Q: What surface does this 64-residue minibinder cover on its target, the membrane-bound inhibitor of C-type lysozyme from Paracoccus homiensis?

Target sequence: MRLNRKPFPMLRIALSLCISAMPVHAGIGLSIPLDPTAQVTSATYGCDGGDPFTVQFINDQDNNLALLPVDGSSRIFVNVIAASGARYVSGAYEWWIKGDQATLTTLTSGNQRHCSRLPTTD

Starting binder: QPNEKFALFLEGKAYLVRASQLSPEQLRLFREGFYNYIVLLELDKEGNIKKVELIPAEDAKELQ

A: It covers an extended, largely nonpolar stretch from Met22 to Val40 of the target, plus a patch including Ile58, Leu67 and Ile76. The binder's first and third strands pair with that stretch through backbone hydrogen bonds. Every structure and binding outcome here is a computed prediction, not a measurement.

Q: The starting binder is our reference. Its loop residue Glu4 only grazes the target's Leu34. If it acquires p.Glu4Gln, which way would binding move?

A: Upward, the model predicts, so this becomes the reference. Gln4 grazes the target's Pro33, Leu34 and Pro36, while binder Ala7 stops touching Leu34. Such faint contacts explain little, though shedding a charge near nonpolar residues may help.

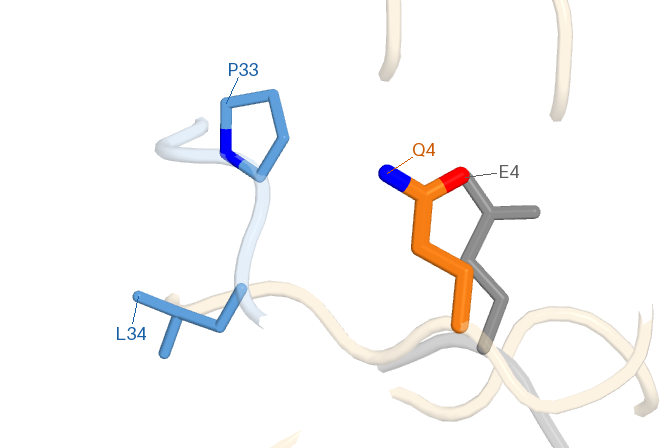
The p.Glu4Gln change near target Pro33 and Leu34, with the old side chain gray, the new one orange and target residues blue. The close-ups each come from a single predicted structure, whose polar contacts are dashed; the text counts only contacts that most of the models share.

Q: Binder Asn3, in the same loop, rests on the target's Pro36. Does the p.Asn3Ser variant gain or lose affinity?

A: Neither; predicted affinity is about the same, and the reference stands. The smaller serine still reaches Pro36.

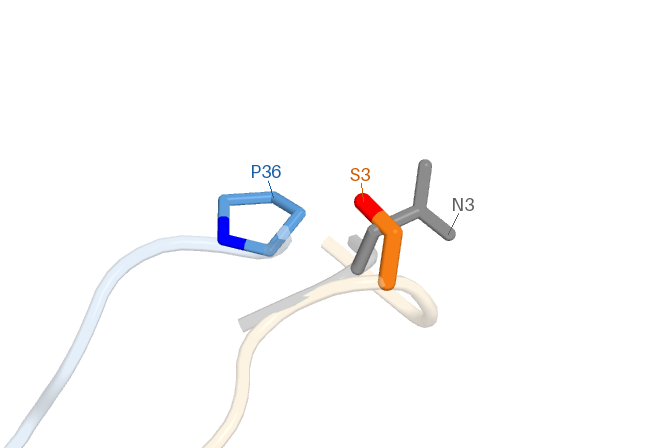
The p.Asn3Ser change beside target Pro36.

Q: Ala7, in the binder's first strand, makes a backbone hydrogen bond with the target's Ile32. Is p.Ala7Ile good or bad for binding?

A: Bad, by prediction, so alanine stays. Isoleucine keeps the bond and adds contact with the target's Leu34 and Ile58, but its bulk may crowd the paired strands.

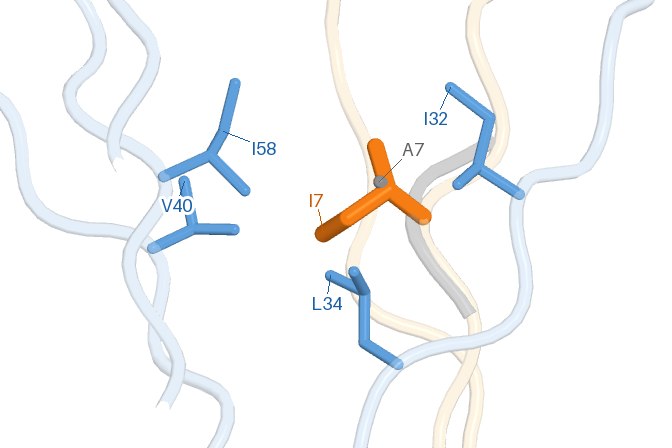
The p.Ala7Ile change among target Ile32, Leu34, Val40 and Ile58.

Q: Binder Leu10 lies against the target's His25 and Gly27, while binder Leu43 touches His25 and pairs its backbone with Pro23. What is the impact of p.Leu10Ile with p.Leu43Phe?

A: Negligible, the model suggests, and neither is kept. Ile10 trades the target's His25 for Ala26, and Phe43 adds packing on Pro23 and Val24. Both positions remain hydrophobic, which may be enough.

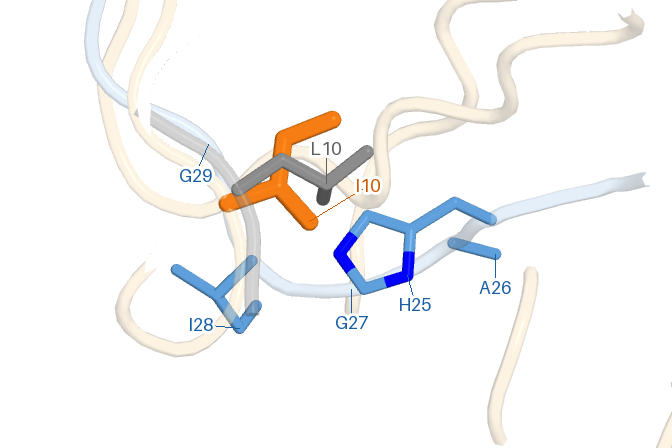
The p.Leu10Ile change along target His25 to Gly29.

Q: Binder Phe9 pairs its backbone with the target's Leu30 and contacts Leu30, Ile32, Ile58, Leu67 and Ile76. How do p.Phe9Met and p.Leu10Tyr together affect the favourability of binding?

A: It goes down in the prediction, and both are dropped. Met9 loses the target's Ile58 and Leu67. Tyr10 hydrogen-bonds to the His25 backbone and touches Gly27 and Ile28. Either change could be responsible.

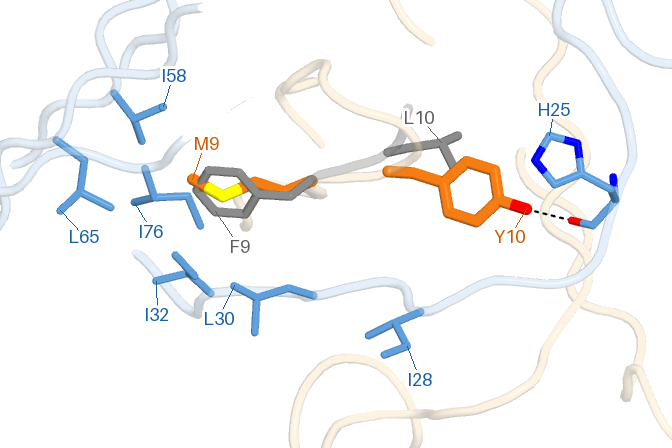
The p.Phe9Met and p.Leu10Tyr changes near target His25, Ile28, Leu30 and Ile76, with the old binder overlaid on the new pose.

Q: Binder Glu11, in a loop, hydrogen-bonds to the target's His25 and touches Ala26. What is expected from p.Glu11Tyr combined with p.Phe9Tyr in that nonpolar patch?

A: Probably diminished binding, so the reference holds. Tyr9 keeps its backbone bond but packs only against the target's Leu67 and Ile76. Tyr11 touches Ala26 and Gly27 without bonding to His25. A hydroxyl may suit the oily patch poorly, but the two effects cannot be separated.

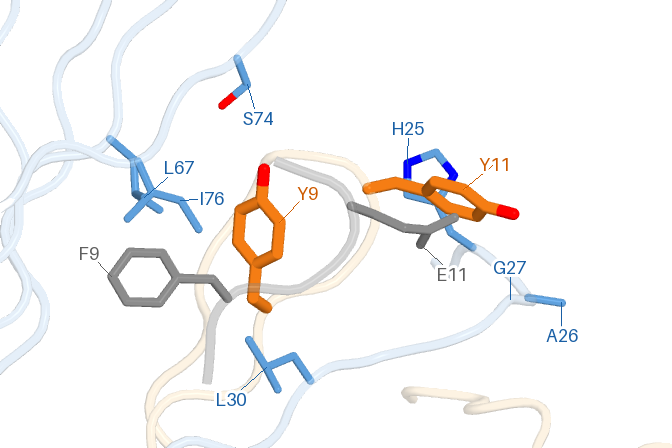
The p.Phe9Tyr and p.Glu11Tyr changes near target His25, Ala26, Leu67 and Ile76.

Q: Leu16, in the binder's second strand, sits against the target's Ala38 and Val40. Phe30, in its helix, touches the target's Ser31 and bonds to it through the backbone. Where would p.Leu16Asp with p.Phe30Trp move binding?

A: Sharply downward in the model; neither is retained. Trp30 still touches and bonds to Ser31. Asp16 contacts only Val40, and binder Lys5 loses its bond to target Pro36 and its packing on Ala38. A charge against nonpolar residues is plausibly costly, though tryptophan may contribute.

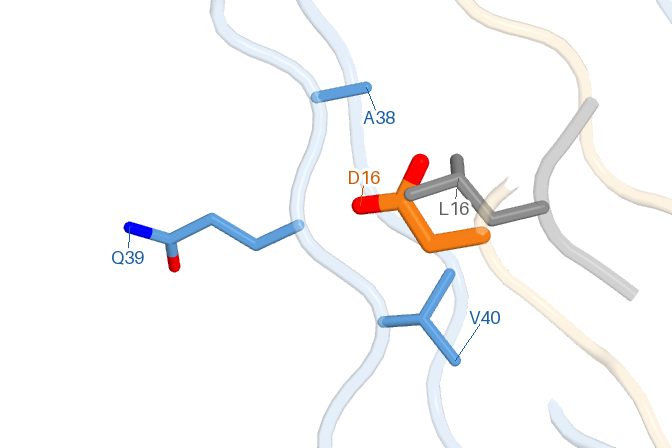
The p.Leu16Asp change beside target Ala38, Gln39 and Val40.

Q: Does p.Leu16Thr alone, at that same Ala38 and Val40 contact, gain or lose affinity?

A: It loses a great deal of predicted affinity, so leucine stays. Threonine scarcely reaches the target's Val40, and binder Lys5 again loses packing on Ala38. This spot appears to need a longer hydrophobic side chain.

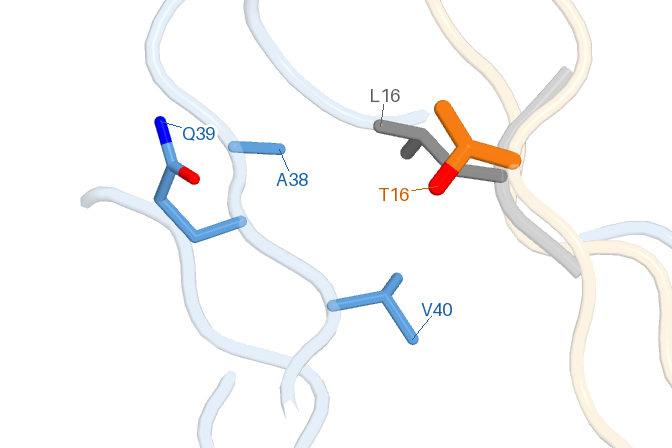
The p.Leu16Thr change beside target Ala38, Gln39 and Val40.

Q: Back at binder Phe9, in the patch running from target Leu30 to Ile76, is p.Phe9Ile good or bad?

A: Good, according to the prediction, and it joins Gln4 in the reference. Ile9 keeps the backbone bond but packs only on the target's Leu30 and Ile76, while binder Ala7 now reaches Ile58. Fewer contacts at position 9 do not explain a gain; perhaps the beta-branched side chain favors the strand conformation.

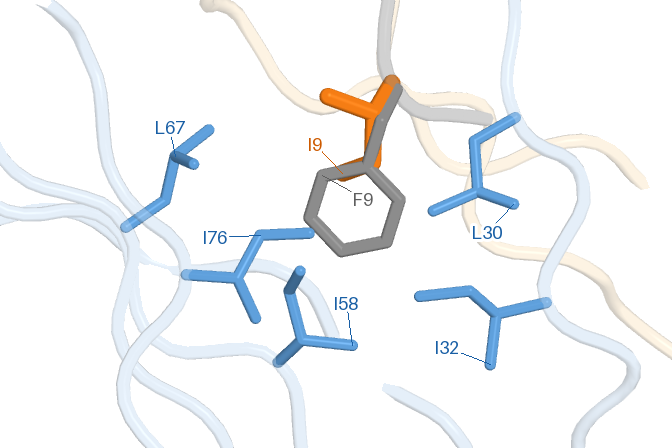
The p.Phe9Ile change among target Leu30, Ile32, Ile58, Leu67 and Ile76, with the old binder overlaid on the new pose.

Q: Binder Glu11 touches and bonds to the target's His25, and Val39, in the third strand, pairs with the target's Gly27. How would you describe the impact of p.Glu11Thr with p.Val39His?

A: Strongly negative in the model, and both are discarded. The two bonds vanish, leaving only glancing contacts around the target's His25 and Ala26. Binder Asn36 now pairs with target Gly29, suggesting a rearranged strand, but neither change is isolated.

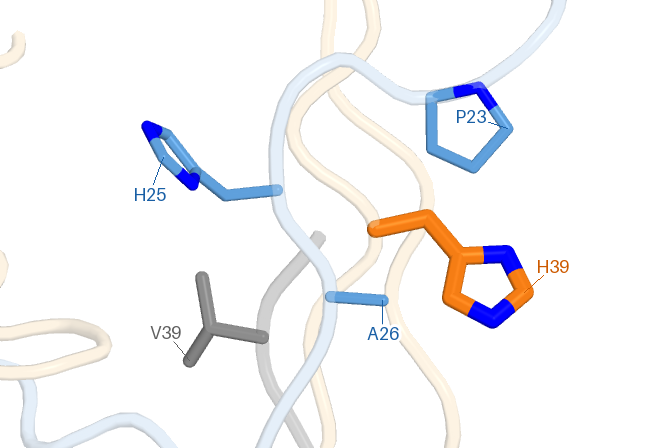
The p.Val39His change near target Pro23, His25 and Ala26, with the old binder overlaid on the new pose.

Q: The binder's loop residue Phe34 covers the target's Gly29 and Ser31, and its Leu41 pairs with the His25 backbone. How do p.Phe34Leu and p.Leu41Ile affect favourability?

A: It is predicted to rise, and both enter the reference. Binder Leu34 keeps the same contacts, Ile41 adds packing on the target's His25, and binder Leu8 reaches Gly29. A closer fit may be the reason, though the credit belongs to the pair.

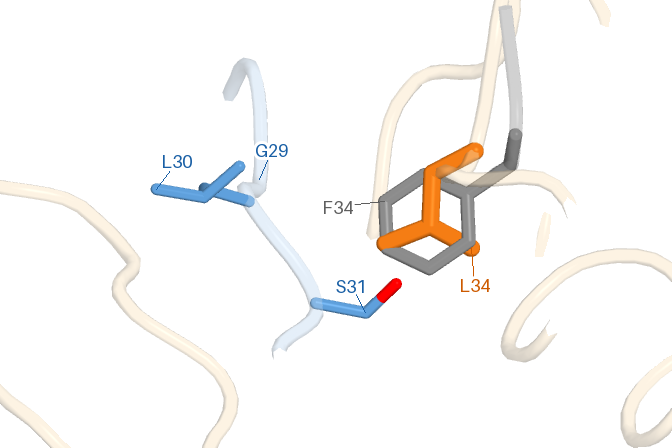
The p.Phe34Leu change beside target Gly29, Leu30 and Ser31.

Q: Binder Lys13 brushes the target's Gln56 and Leu67, and binder Leu40 touches Val24. What should we expect from p.Lys13Val with p.Leu40Tyr?

A: Binding is probably unchanged in the model, so neither is adopted. Val13 remains peripheral, and Tyr40 swaps the target's Val24 for Ala26, apparently an even exchange.

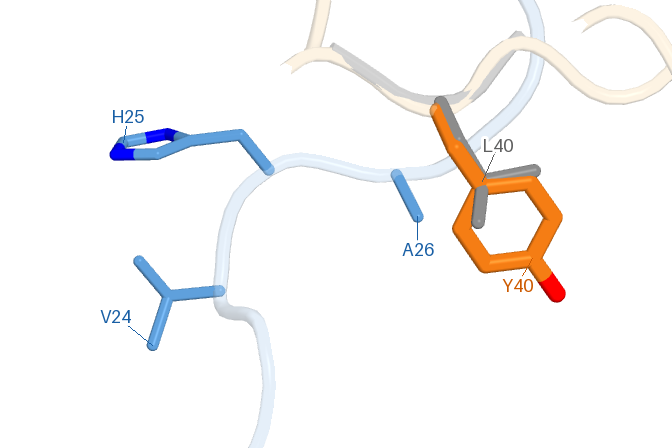
The p.Leu40Tyr change beside target Val24, His25 and Ala26.

Q: Binder Phe30 rests on the target's Ser31 and bonds to it through the backbone. Which way would p.Phe30Leu move binding?

A: Downward, the model indicates, so phenylalanine remains. Leucine keeps both interactions, although binder Leu8 loses target Gly29. The contacts explain little; the ring may support the surrounding packing.

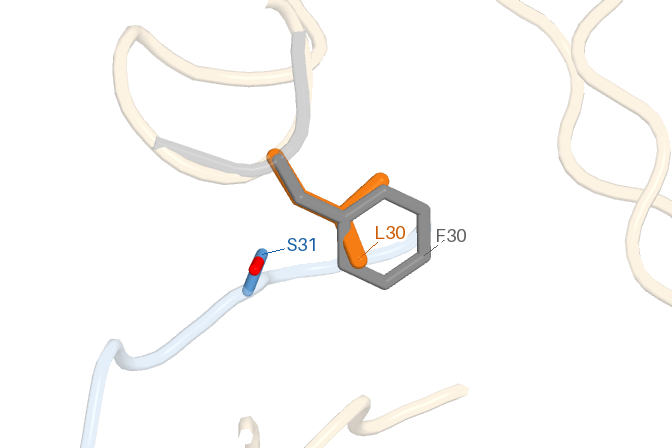
The p.Phe30Leu change beside target Ser31, with the old binder overlaid on the new pose.

Q: Binder Leu10 contacts the target's His25 and Gly27, while Glu11 now only skims His25 and Ala26. Does a variant with p.Leu10Ala and p.Glu11Asp gain or lose affinity?

A: It loses predicted affinity and is set aside. Ala10 merely brushes the target's Ile28 and Gly29, and Asp11 brushes His25 and Ile28. The shorter side chains may leave this stretch poorly covered.

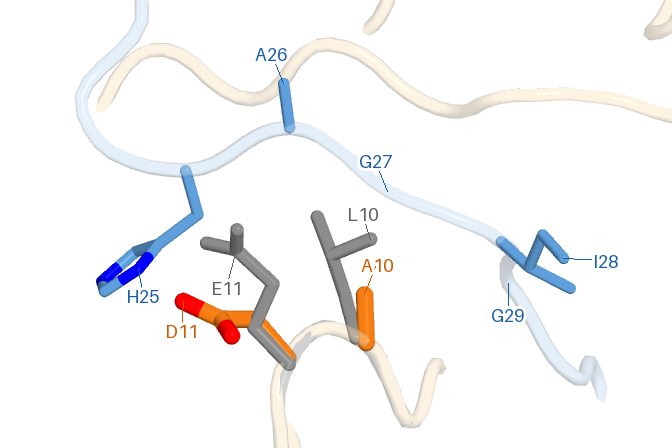
The p.Leu10Ala and p.Glu11Asp changes along target His25 to Gly29.

Q: Binder Lys5 pairs with the target's Leu34, and both touches Pro36 and Ala38 and bonds to their backbones. Is p.Lys5Arg good or bad?

A: Neither, by prediction, and lysine stays. Arginine reproduces all those interactions, as might be expected of another long, positively charged hydrogen-bond donor.

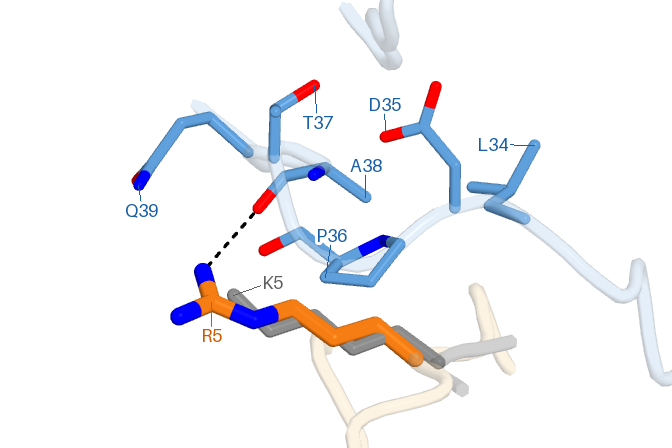
The p.Lys5Arg change along target Leu34 to Gln39.

Q: What is the impact of p.Glu11Asp alone, given that binder Glu11 only skims the target's His25 and Ala26?

A: Negligible in the model, leaving the reference as it is. Asp11 makes no lasting target contact. This points to p.Leu10Ala as the likelier cause of the earlier pair's loss.

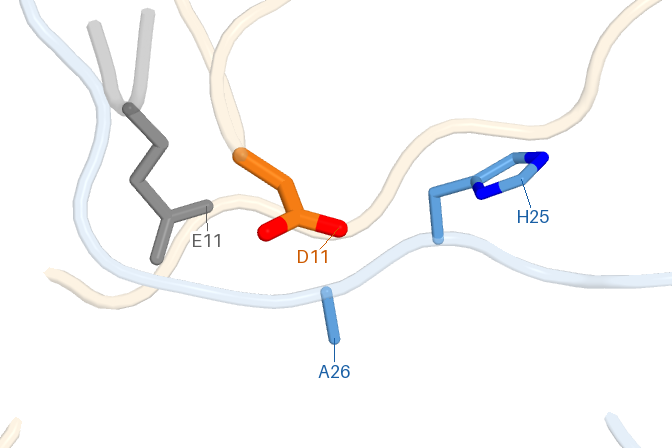
The p.Glu11Asp change near target His25 and Ala26.

Q: Binder Ala7 pairs with the target's Ile32 and now touches Ile58. How does p.Ala7Trp affect favourability?

A: It falls steeply in the prediction, so alanine is retained. Tryptophan keeps the pairing and contacts the target's Leu34, Val40 and Ile58, but binder Asn3 loses Pro36, and Lys5 loses packing on Pro36 and Ala38. As with isoleucine, bulk seems unwelcome, here perhaps prying the neighbors away.

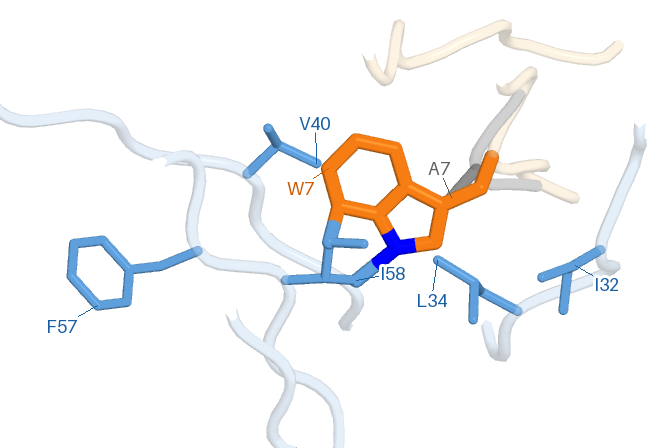
The p.Ala7Trp change among target Ile32, Leu34, Val40, Phe57 and Ile58.

Q: What is expected from p.Asn3His, where the binder meets the target's Pro36?

A: Little predicted difference, so asparagine stays. Histidine touches Pro36 just as asparagine and serine do, suggesting a tolerant position.

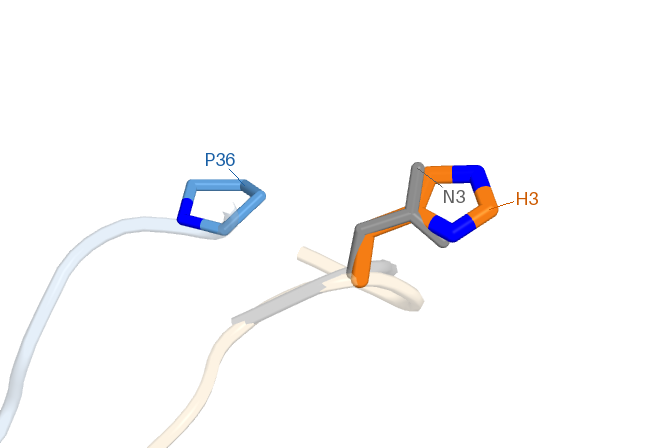
The p.Asn3His change beside target Pro36.

Q: The binder's Leu34 covers the target's Gly29 and Ser31. Where would p.Leu34Ala move binding?

A: Downward, the model predicts, and leucine is kept. Alanine loses Gly29 and hardly reaches Ser31, so it is probably too short to cover these small residues.

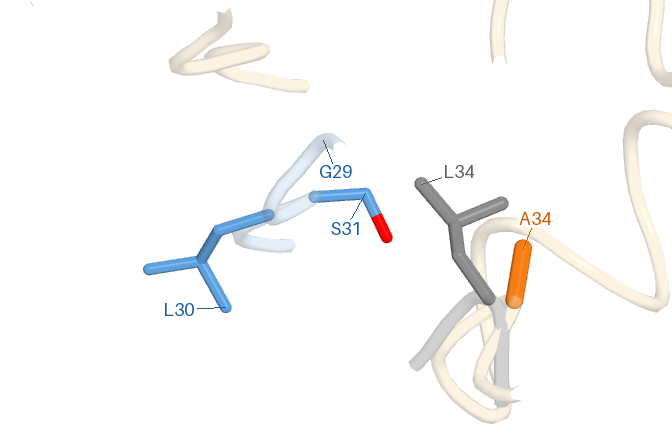
The p.Leu34Ala change beside target Gly29, Leu30 and Ser31.

Q: Which design comes out best overall?

A: The one carrying p.Glu4Gln, p.Phe9Ile, p.Phe34Leu and p.Leu41Ile. It is predicted to bind far better than the starting binder, with a confidently modelled interface.

Its sequence is: QPNQKFALILEGKAYLVRASQLSPEQLRLFREGLYNYIVLIELDKEGNIKKVELIPAEDAKELQ

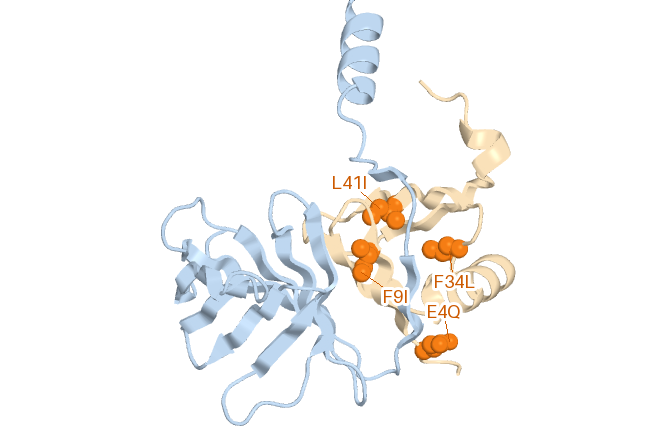
The final complex, with the target pale blue, the binder pale orange and side chains that differ from the start as orange spheres.

Q: What does this target want from a binder?

A: The predictions favor strand pairing, with binder residues 5, 7 and 9 bonded to the target's Leu34, Ile32 and Leu30, and residues 39 and 41 to Gly27 and His25.

For the binder's side chains, they favor neutral glutamine at 4, lysine or arginine at 5, small alanine at 7, isoleucine at 9 and a sizeable hydrophobe at 10. Leucine at 16 suits the target's Ala38 and Val40, phenylalanine at 30 suits Ser31, and leucine at 34 is favored together with isoleucine at 41. Position 3 appears permissive.

They argue against bulk at 7, short polar or charged residues at 16, alanine at 34 and probably at 10, and changes that disturb the strand pairing. A side chain's fit appears to matter more than how many target residues it touches.